Student: A phenylalanine sits on one of this target's helices, among charged side chains. What is the protein, and how does the binder meet it?

The target sequence is: MPRKYPPLTPDEVVRILRARGFDYDHSRGSHEYYKGTIKGIPRTVTVDVHYGEFDAKMIRFLLDQSGLTREEFYGSTKRTAKKINLRAERYPIPLDEKQG

The starting binder is: MNKSDVERALELAEKIQSVDDFREMVRVAKELIEALYRLRDDSDFDDILIIVRQFLRPFGGDPDDAELFIRLMKRFIRDDLEFIREMARQ

Backbone model:
Amino acid sequence: MPRKYPPLTPDEVVRILRARGFDYDHSRGSHEYYKGTIKGIPRTVTVDVHYGEFDAKMIRFLLDQSGLTREEFYGSTKRTAKKINLRAERYPIPLDEKQG
Amino acid sequence: MNKSDVERALELAEKIQSVDDFREMVRVAKELIEALYRLRDDSDFDDILIIVRQFLRPFGGDPDDAELFIRLMKRFIRDDLEFIREMARQ
């Protein structure tokens, strides 16, 4: 079976974003806007704090906005890497460079 | 800020609330994105644009994904309807 990617809480998502160099920029409505640069491209990620958990479908939106692969996303912190049985010497795990 | 673009955005945002067909929702969302893009110098409209454009990624053929897309689009635009209405009045 392919690797399973369990749901994440908003706190876990924010920790991932901060580990990847995103900073909180502002809020509007139920969304928090985080800004950073991934693979040389400025990114804005929106986190809807209305949700108690982000399932795999909702995380797809976060992957698209952040420019991170699913493994890179979960591999951004030790806690979330552990959830997918990913063990690394350092967190966040290296990015797969050369993305446009 | 072009008032005709604000009025167009309002028309599309209101239309979204009654659309239940996935293909029609994608069409309306694309038109809304075009109007919002022309308004993006305003930080509030730019924030709305950021939310709406994330929903144009193609979904697979799973009916549950289409239903989720429609539900999320309606909810997110509903949260901004009163703002868009106020801007159209100015």

Tutor: That is F61 of a HicA family addiction module toxin from the Terrabacteria group. The 90-residue minibinder lays its helices 3 and 4 across that helix and the strands bearing target R28, H31 and Y33. Every structure and change in binding we discuss is computed, not measured. Each step alters the best design so far, called the parent.

Student: Are Q54M and D64E together expected to enhance or reduce affinity?

Tutor: They are expected to reduce it greatly. On helix 3, Q54 rests against target F61, whereas methionine lies against target Q65. On helix 4, E64 gains a salt bridge to target K57 while binder D65 loses its own, so the acids may compete. Neither substitution can be blamed alone, and the parent stays.

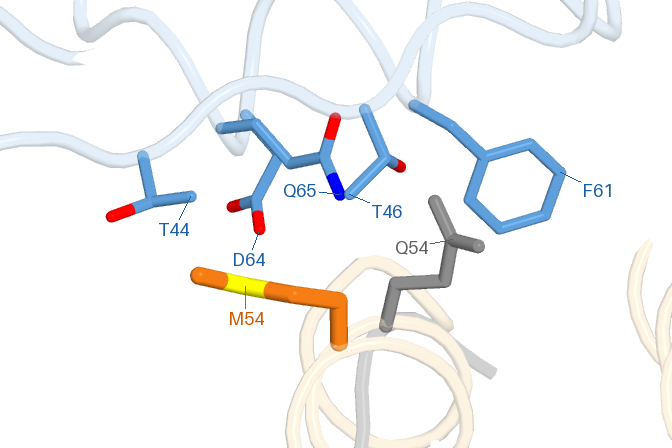
Q54M near target T44, F61 and Q65, with the old side chain gray, the new one orange and target residues blue. Only one of the repeated predictions is pictured each time, with dashes for its possible hydrogen bonds; the text counts only contacts that most of the models share.

Student: After I48Q and Q54Y, does the binder bind more or less avidly?

Tutor: Far less avidly, by prediction. In the parent, I48 leans on target R28 and Q54 on target F61. The variant cannot be placed reliably, so there are no new contacts to explain the loss.

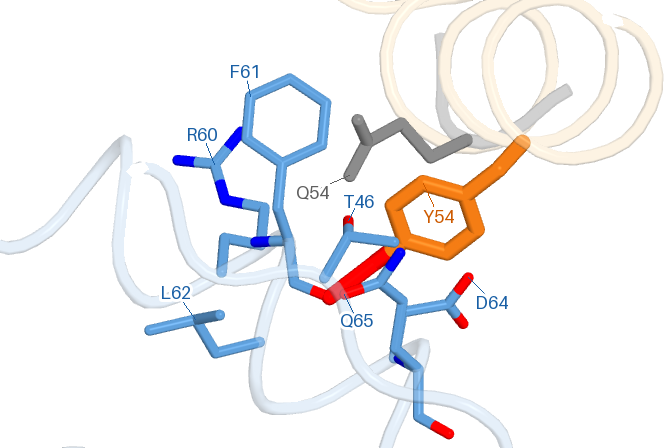
Q54Y near target F61, D64 and Q65.

Student: How would you characterise the impact of F55K and E82D on the bound state?

Tutor: The modelled complex is strongly destabilised. F55 on helix 3 packs against target F61, which lysine only grazes. Binder position 82 makes no lasting contact either way, so lost aromatic packing is the likelier cause, though it is not isolated.

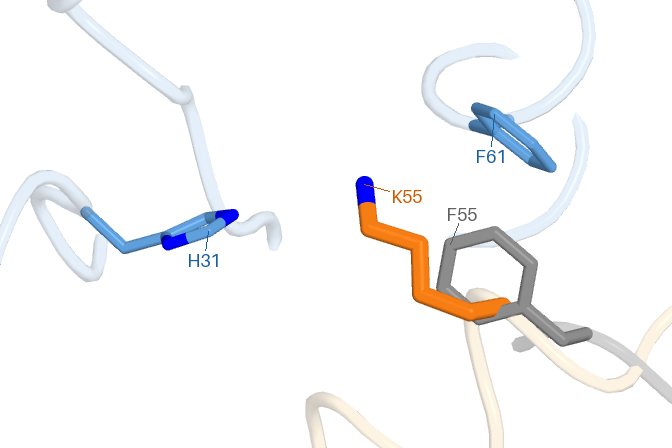
F55K beside target H31 and F61.

Student: Is D65N alone expected to enhance or reduce affinity?

Tutor: A large reduction is expected. D65 on helix 4 forms salt bridges with target K57 and R60. Asparagine is similar in size but neutral, and leaves the binder without a dependable pose, suggesting that the charge matters here.

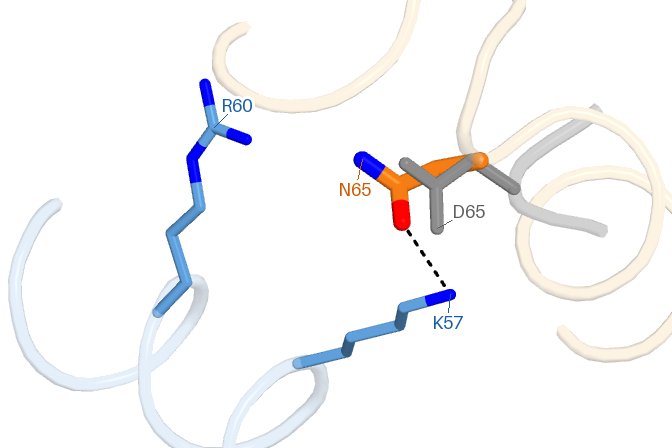
D65N beside target K57 and R60.

Student: With D47A and D65A, is binding more or less avid?

Tutor: Much less avid, the prediction says. Alanine can supply neither the hydrogen bond from D47, on helix 3, to target H26 nor the salt bridges of binder D65. No convincing arrangement emerges. Since changing D65 alone is already damaging, the share due to D47A is unknown.

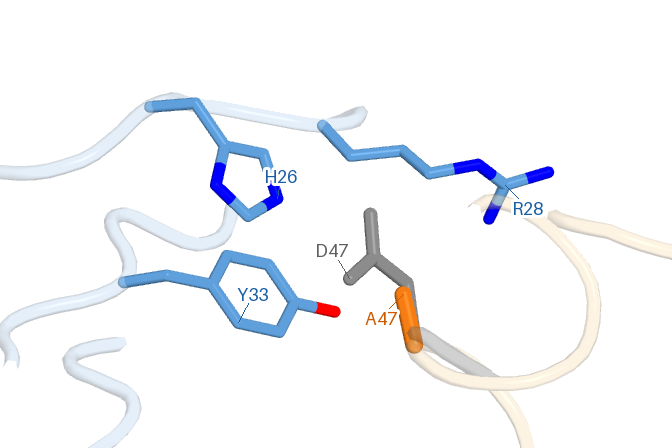
D47A, laid onto the parent's pose, near target H26, R28 and Y33.

Student: What do I51L and R75T do to the bound state?

Tutor: They are predicted to destabilise it severely. I51 on helix 3 nestles against target H31, Y33 and T46, while R75 on helix 4 pairs with target D48 and hydrogen-bonds to target Y51. Altered branching or lost charge could be responsible, but the variant's placement is too uncertain to tell.

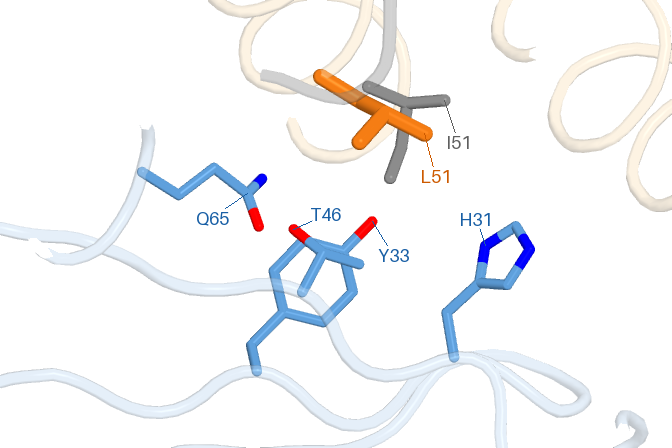
I51L near target H31, Y33 and T46.

Student: Should S43K, L68M and F76Y raise or lower affinity?

Tutor: They are expected to raise it, and this design becomes the parent. On helix 3, K43 reaches target H26, where serine has no stable contact. On helix 4, L68 touches only target K57, while the flexible methionine also reaches target M58 and F61. Y76 keeps a ring against target H31 and adds a hydrogen bond to target D48, which phenylalanine cannot make. Any of these may contribute.

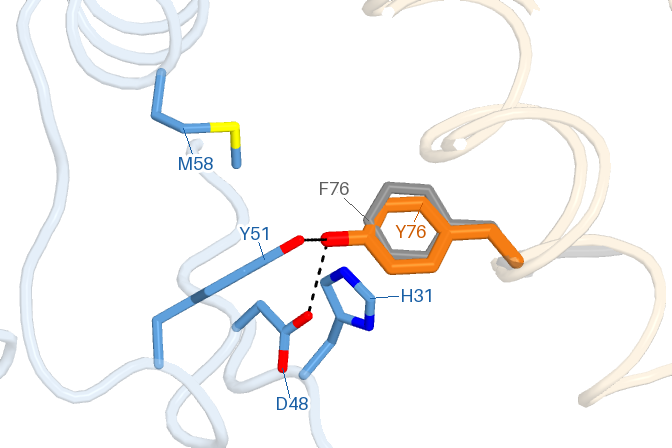
F76Y near target H31, D48 and Y51.

Student: Does the binder hold on more or less avidly after P58F?

Tutor: More avidly, according to the prediction, so F58 is carried forward. The proline on helix 3 touches target F61 and D64, with a backbone hydrogen bond to target R60. Phenylalanine spreads across target K57, R60, F61 and D64, probably covering both the target's ring and the hydrocarbon stems of its charged neighbours. Elsewhere, binder K43 now pairs with target D25, and binder D47 with target K35.

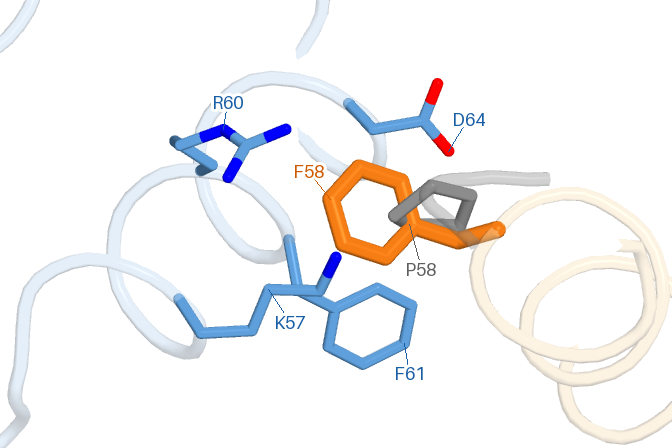
P58F among target K57, R60, F61 and D64.

Student: How does K43E affect the bound state?

Tutor: It is greatly destabilised in the model, so lysine stays. The salt bridge to target D25 disappears, and glutamate finds no steady partner. An acid is plausibly repelled by the same aspartate that attracts lysine.

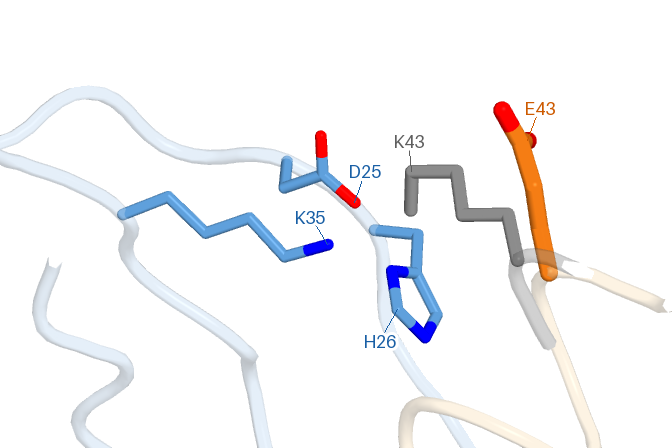
K43E near target D25, H26 and K35.

Student: Are E34R, Q54G and R75H expected to be affinity-enhancing or affinity-reducing?

Tutor: Expected to be sharply reducing, with no trustworthy pose. In this parent, Q54 hydrogen-bonds to target Q65 and the backbone of target T44, while R75 engages target S30, H31 and D48. Glycine removes the amide and tends to loosen helices, and histidine is shorter than arginine and mostly neutral. E34, on helix 2, has no regular target contact. Their effects cannot be separated.

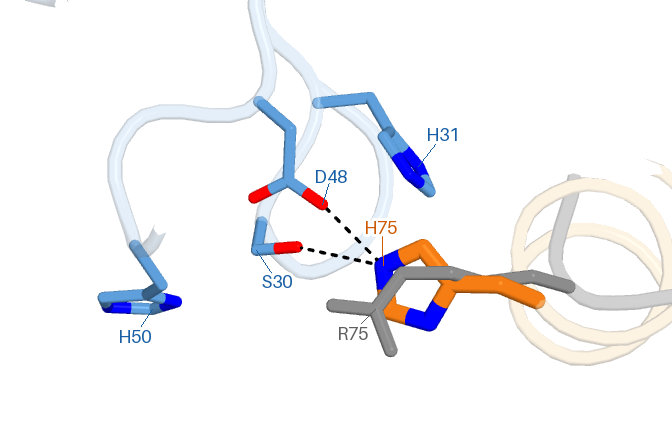
R75H near target S30, H31 and D48.

Student: After Q54N, Y76H and D80E, is binding more or less avid?

Tutor: Less avid, as computed, so none is kept. N54 preserves the glutamine's contacts. H76 stays against target H31 but trades target T46 for a hydrogen bond to target D48. E80, on helix 4, keeps the salt bridge to target R28 and adds hydrogen bonds to target H31 and Y33. Binder K43 and D44 lose their salt bridges, however, which may outweigh the gains.

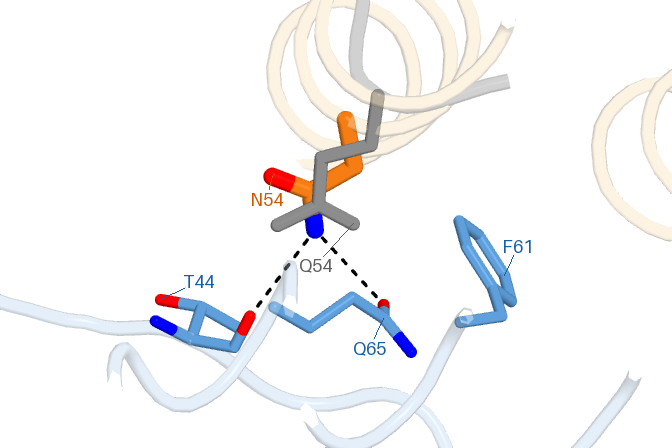
Q54N beside target T44, F61 and Q65.

Student: What is the impact of I51T with D80E on the bound state?

Tutor: It is predicted to be stabilised, giving a new parent. The longer E80 retains the salt bridge to target R28, packs against that arginine and hydrogen-bonds to target Y33. T51 only brushes target Y33 and T46, where isoleucine packs. Glutamate's reach is a tempting explanation, but D80E also appears in the previous, unfavourable step, so it cannot take the credit alone.

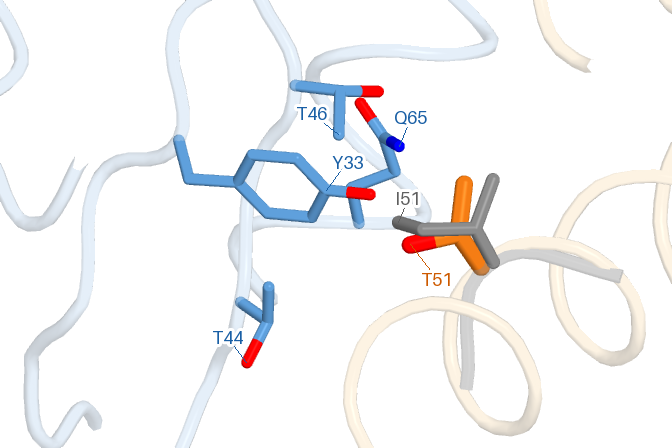
I51T near target Y33, T44 and T46.

Student: Would D47S, F58N and R75E enhance or reduce affinity?

Tutor: They are expected to reduce it. S47 gives up the salt bridge to target K35. N58 hydrogen-bonds to target D64 but no longer covers target K57 and R60. E75 puts a negative charge beside target D48, arginine's former partner. Each is a plausible cost, and the parent stands.

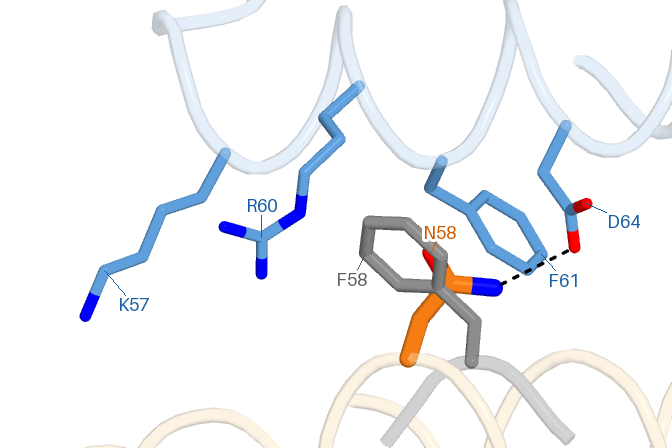
F58N among target K57, R60, F61 and D64.

Student: With F58K, D79H and F83D, does it bind more or less avidly?

Tutor: Far less avidly in the prediction, which settles on no clear pose. Lysine replaces the ring lying against positively charged target K57 and R60. On helix 4, the parent's D79 hydrogen-bonds to target S30 and H31, and F83 rests on target R28. With separate patches disturbed together, the cause remains open.

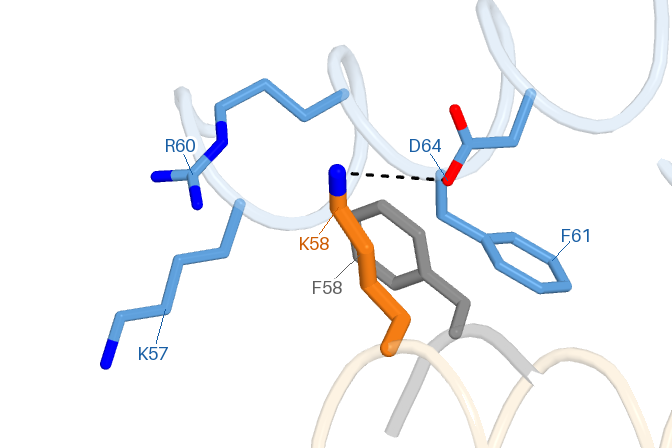
F58K among target K57, R60, F61 and D64.

Student: How would you characterise the bound state after D44Q, I48V and Q54N?

Tutor: Essentially unaltered in the model, so the parent is retained. On helix 3, Q44 replaces a salt bridge to target R28 with a hydrogen bond. V48, like isoleucine in this parent, hardly meets target Y33. N54 still bonds to the backbone of target T44 and lies against target F61 and Q65. These conservative substitutions seem to preserve enough chemistry.

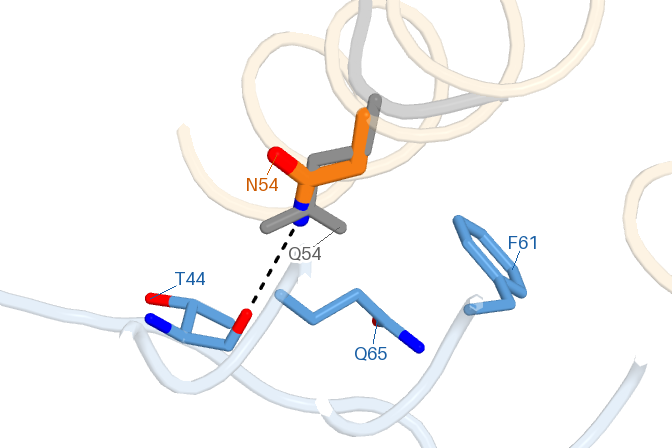
Q54N with target T44, F61 and Q65.

Student: Are F59M, D79Y and F83Y expected to strengthen or weaken binding?

Tutor: They are expected to weaken it. M59 on helix 3 keeps target F61 but loses the phenylalanine's contact with target K57. Y79 lies against target R28, G29 and H31 without aspartate's hydrogen bonds to target S30 and H31. Y83 still rests on target R28. The lost contacts suggest positions 59 and 79, without distinguishing them.

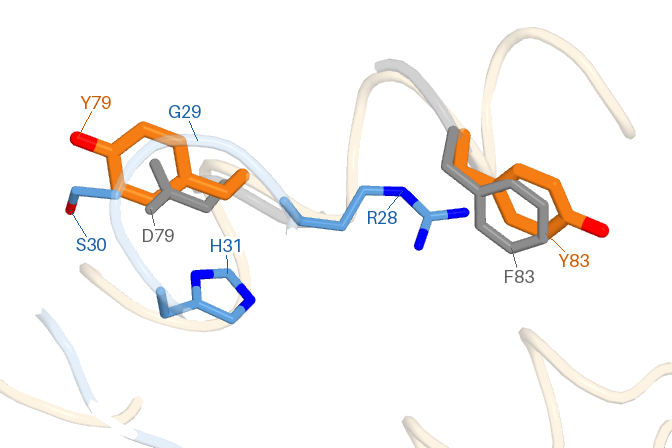
D79Y and F83Y near target R28, G29, S30 and H31.

Student: After R57V, is binding more or less avid?

Tutor: Apparently neither; predicted binding is about the same, and the parent keeps arginine. R57 on helix 3 forms a salt bridge with target D64, while valine makes no persistent contact. That pair seems to add little, perhaps because water solvates the separate charges about as well.

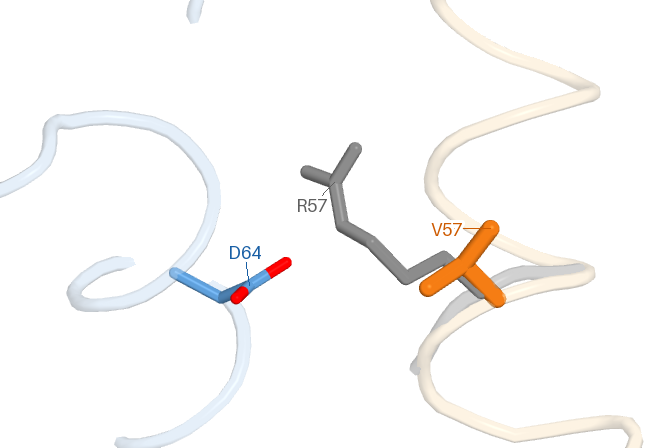
R57V beside target D64.

Student: What does E80R do to the bound state?

Tutor: It markedly destabilises the computed complex. Arginine still touches target R28, but like charges now replace the salt bridge, and the hydrogen bond to target Y33 is gone. Binder D79 also loses a hydrogen bond to target S30, and binder F83 its contact with target R28. Repulsion probably unsettles this patch.

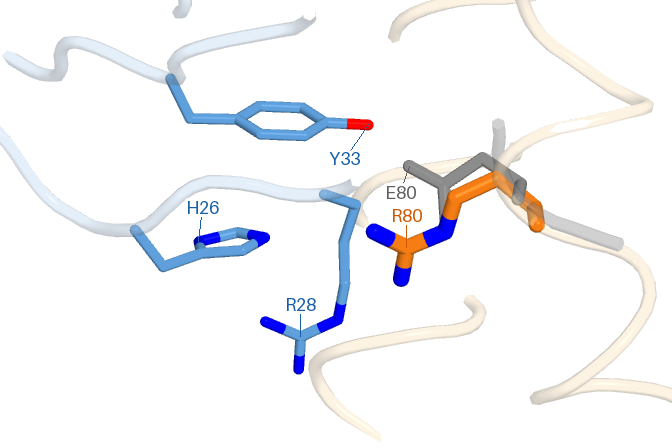
E80R near target H26, R28 and Y33.

Student: Are R71Q and E80K expected to enhance or reduce affinity?

Tutor: A steep reduction is expected, and the binder has no well-defined placement. In the parent, R71 on helix 4 hydrogen-bonds to target Y51. Lysine again reverses the charge facing target R28, which fits the E80R result, though R71Q may contribute.

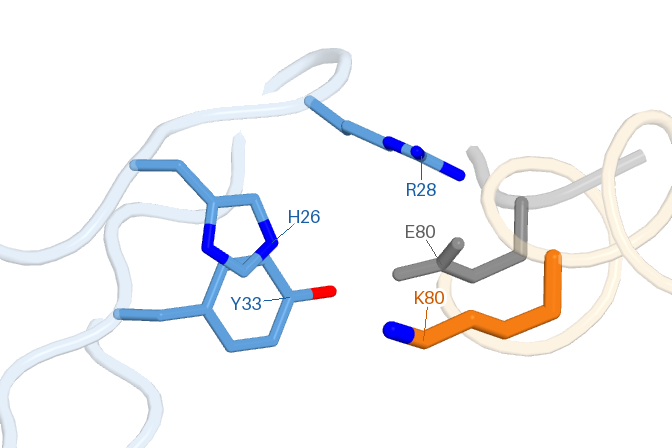
E80K near target H26, R28 and Y33.

Student: Which design is best overall?

Tutor: The one carrying S43K, I51T, P58F, L68M, F76Y and D80E, which is predicted to bind far better than the start.

Its sequence is: MNKSDVERALELAEKIQSVDDFREMVRVAKELIEALYRLRDDKDFDDILITVRQFLRFFGGDPDDAEMFIRLMKRYIRDELEFIREMARQ

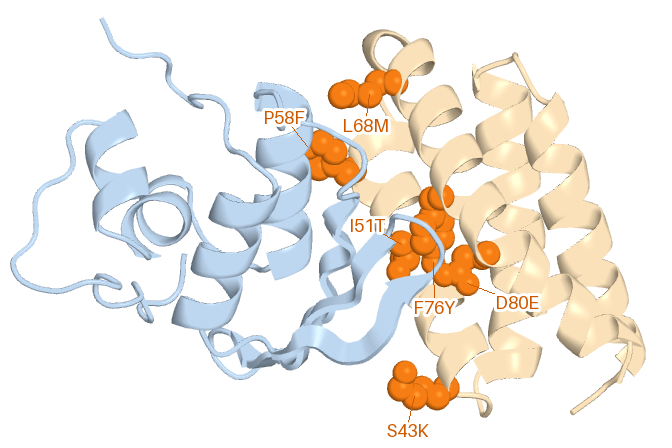
The whole final complex, with the target pale blue, the binder pale orange and side chains that differ from the start as orange spheres.

Student: So what does this target want from a binder?

Tutor: The predictions favour hydrophobic cover around target F61, supplied by binder F55, F58 and F59, with M68 against neighbouring target K57 and M58. Of these, only F58 has its benefit isolated.

They also favour matched charges: lysine at binder position 43 for target D25, aspartate at 65 for target K57, and an acid at 80 for target R28. Single substitutions support each. Combined steps more tentatively favour arginine at 75 for target D48, aspartate at 79 for target S30 and H31, tyrosine at 76 against target H31 and Y33, and an amide at 54 for the backbone of target T44.

They argue against reversing the charge at binder 43 or 80, neutralising 65, and probably putting polar or charged side chains in place of the rings around target F61. Yet the salt bridge from binder R57 appears dispensable, so seeing a contact in a model is not enough to show that it matters.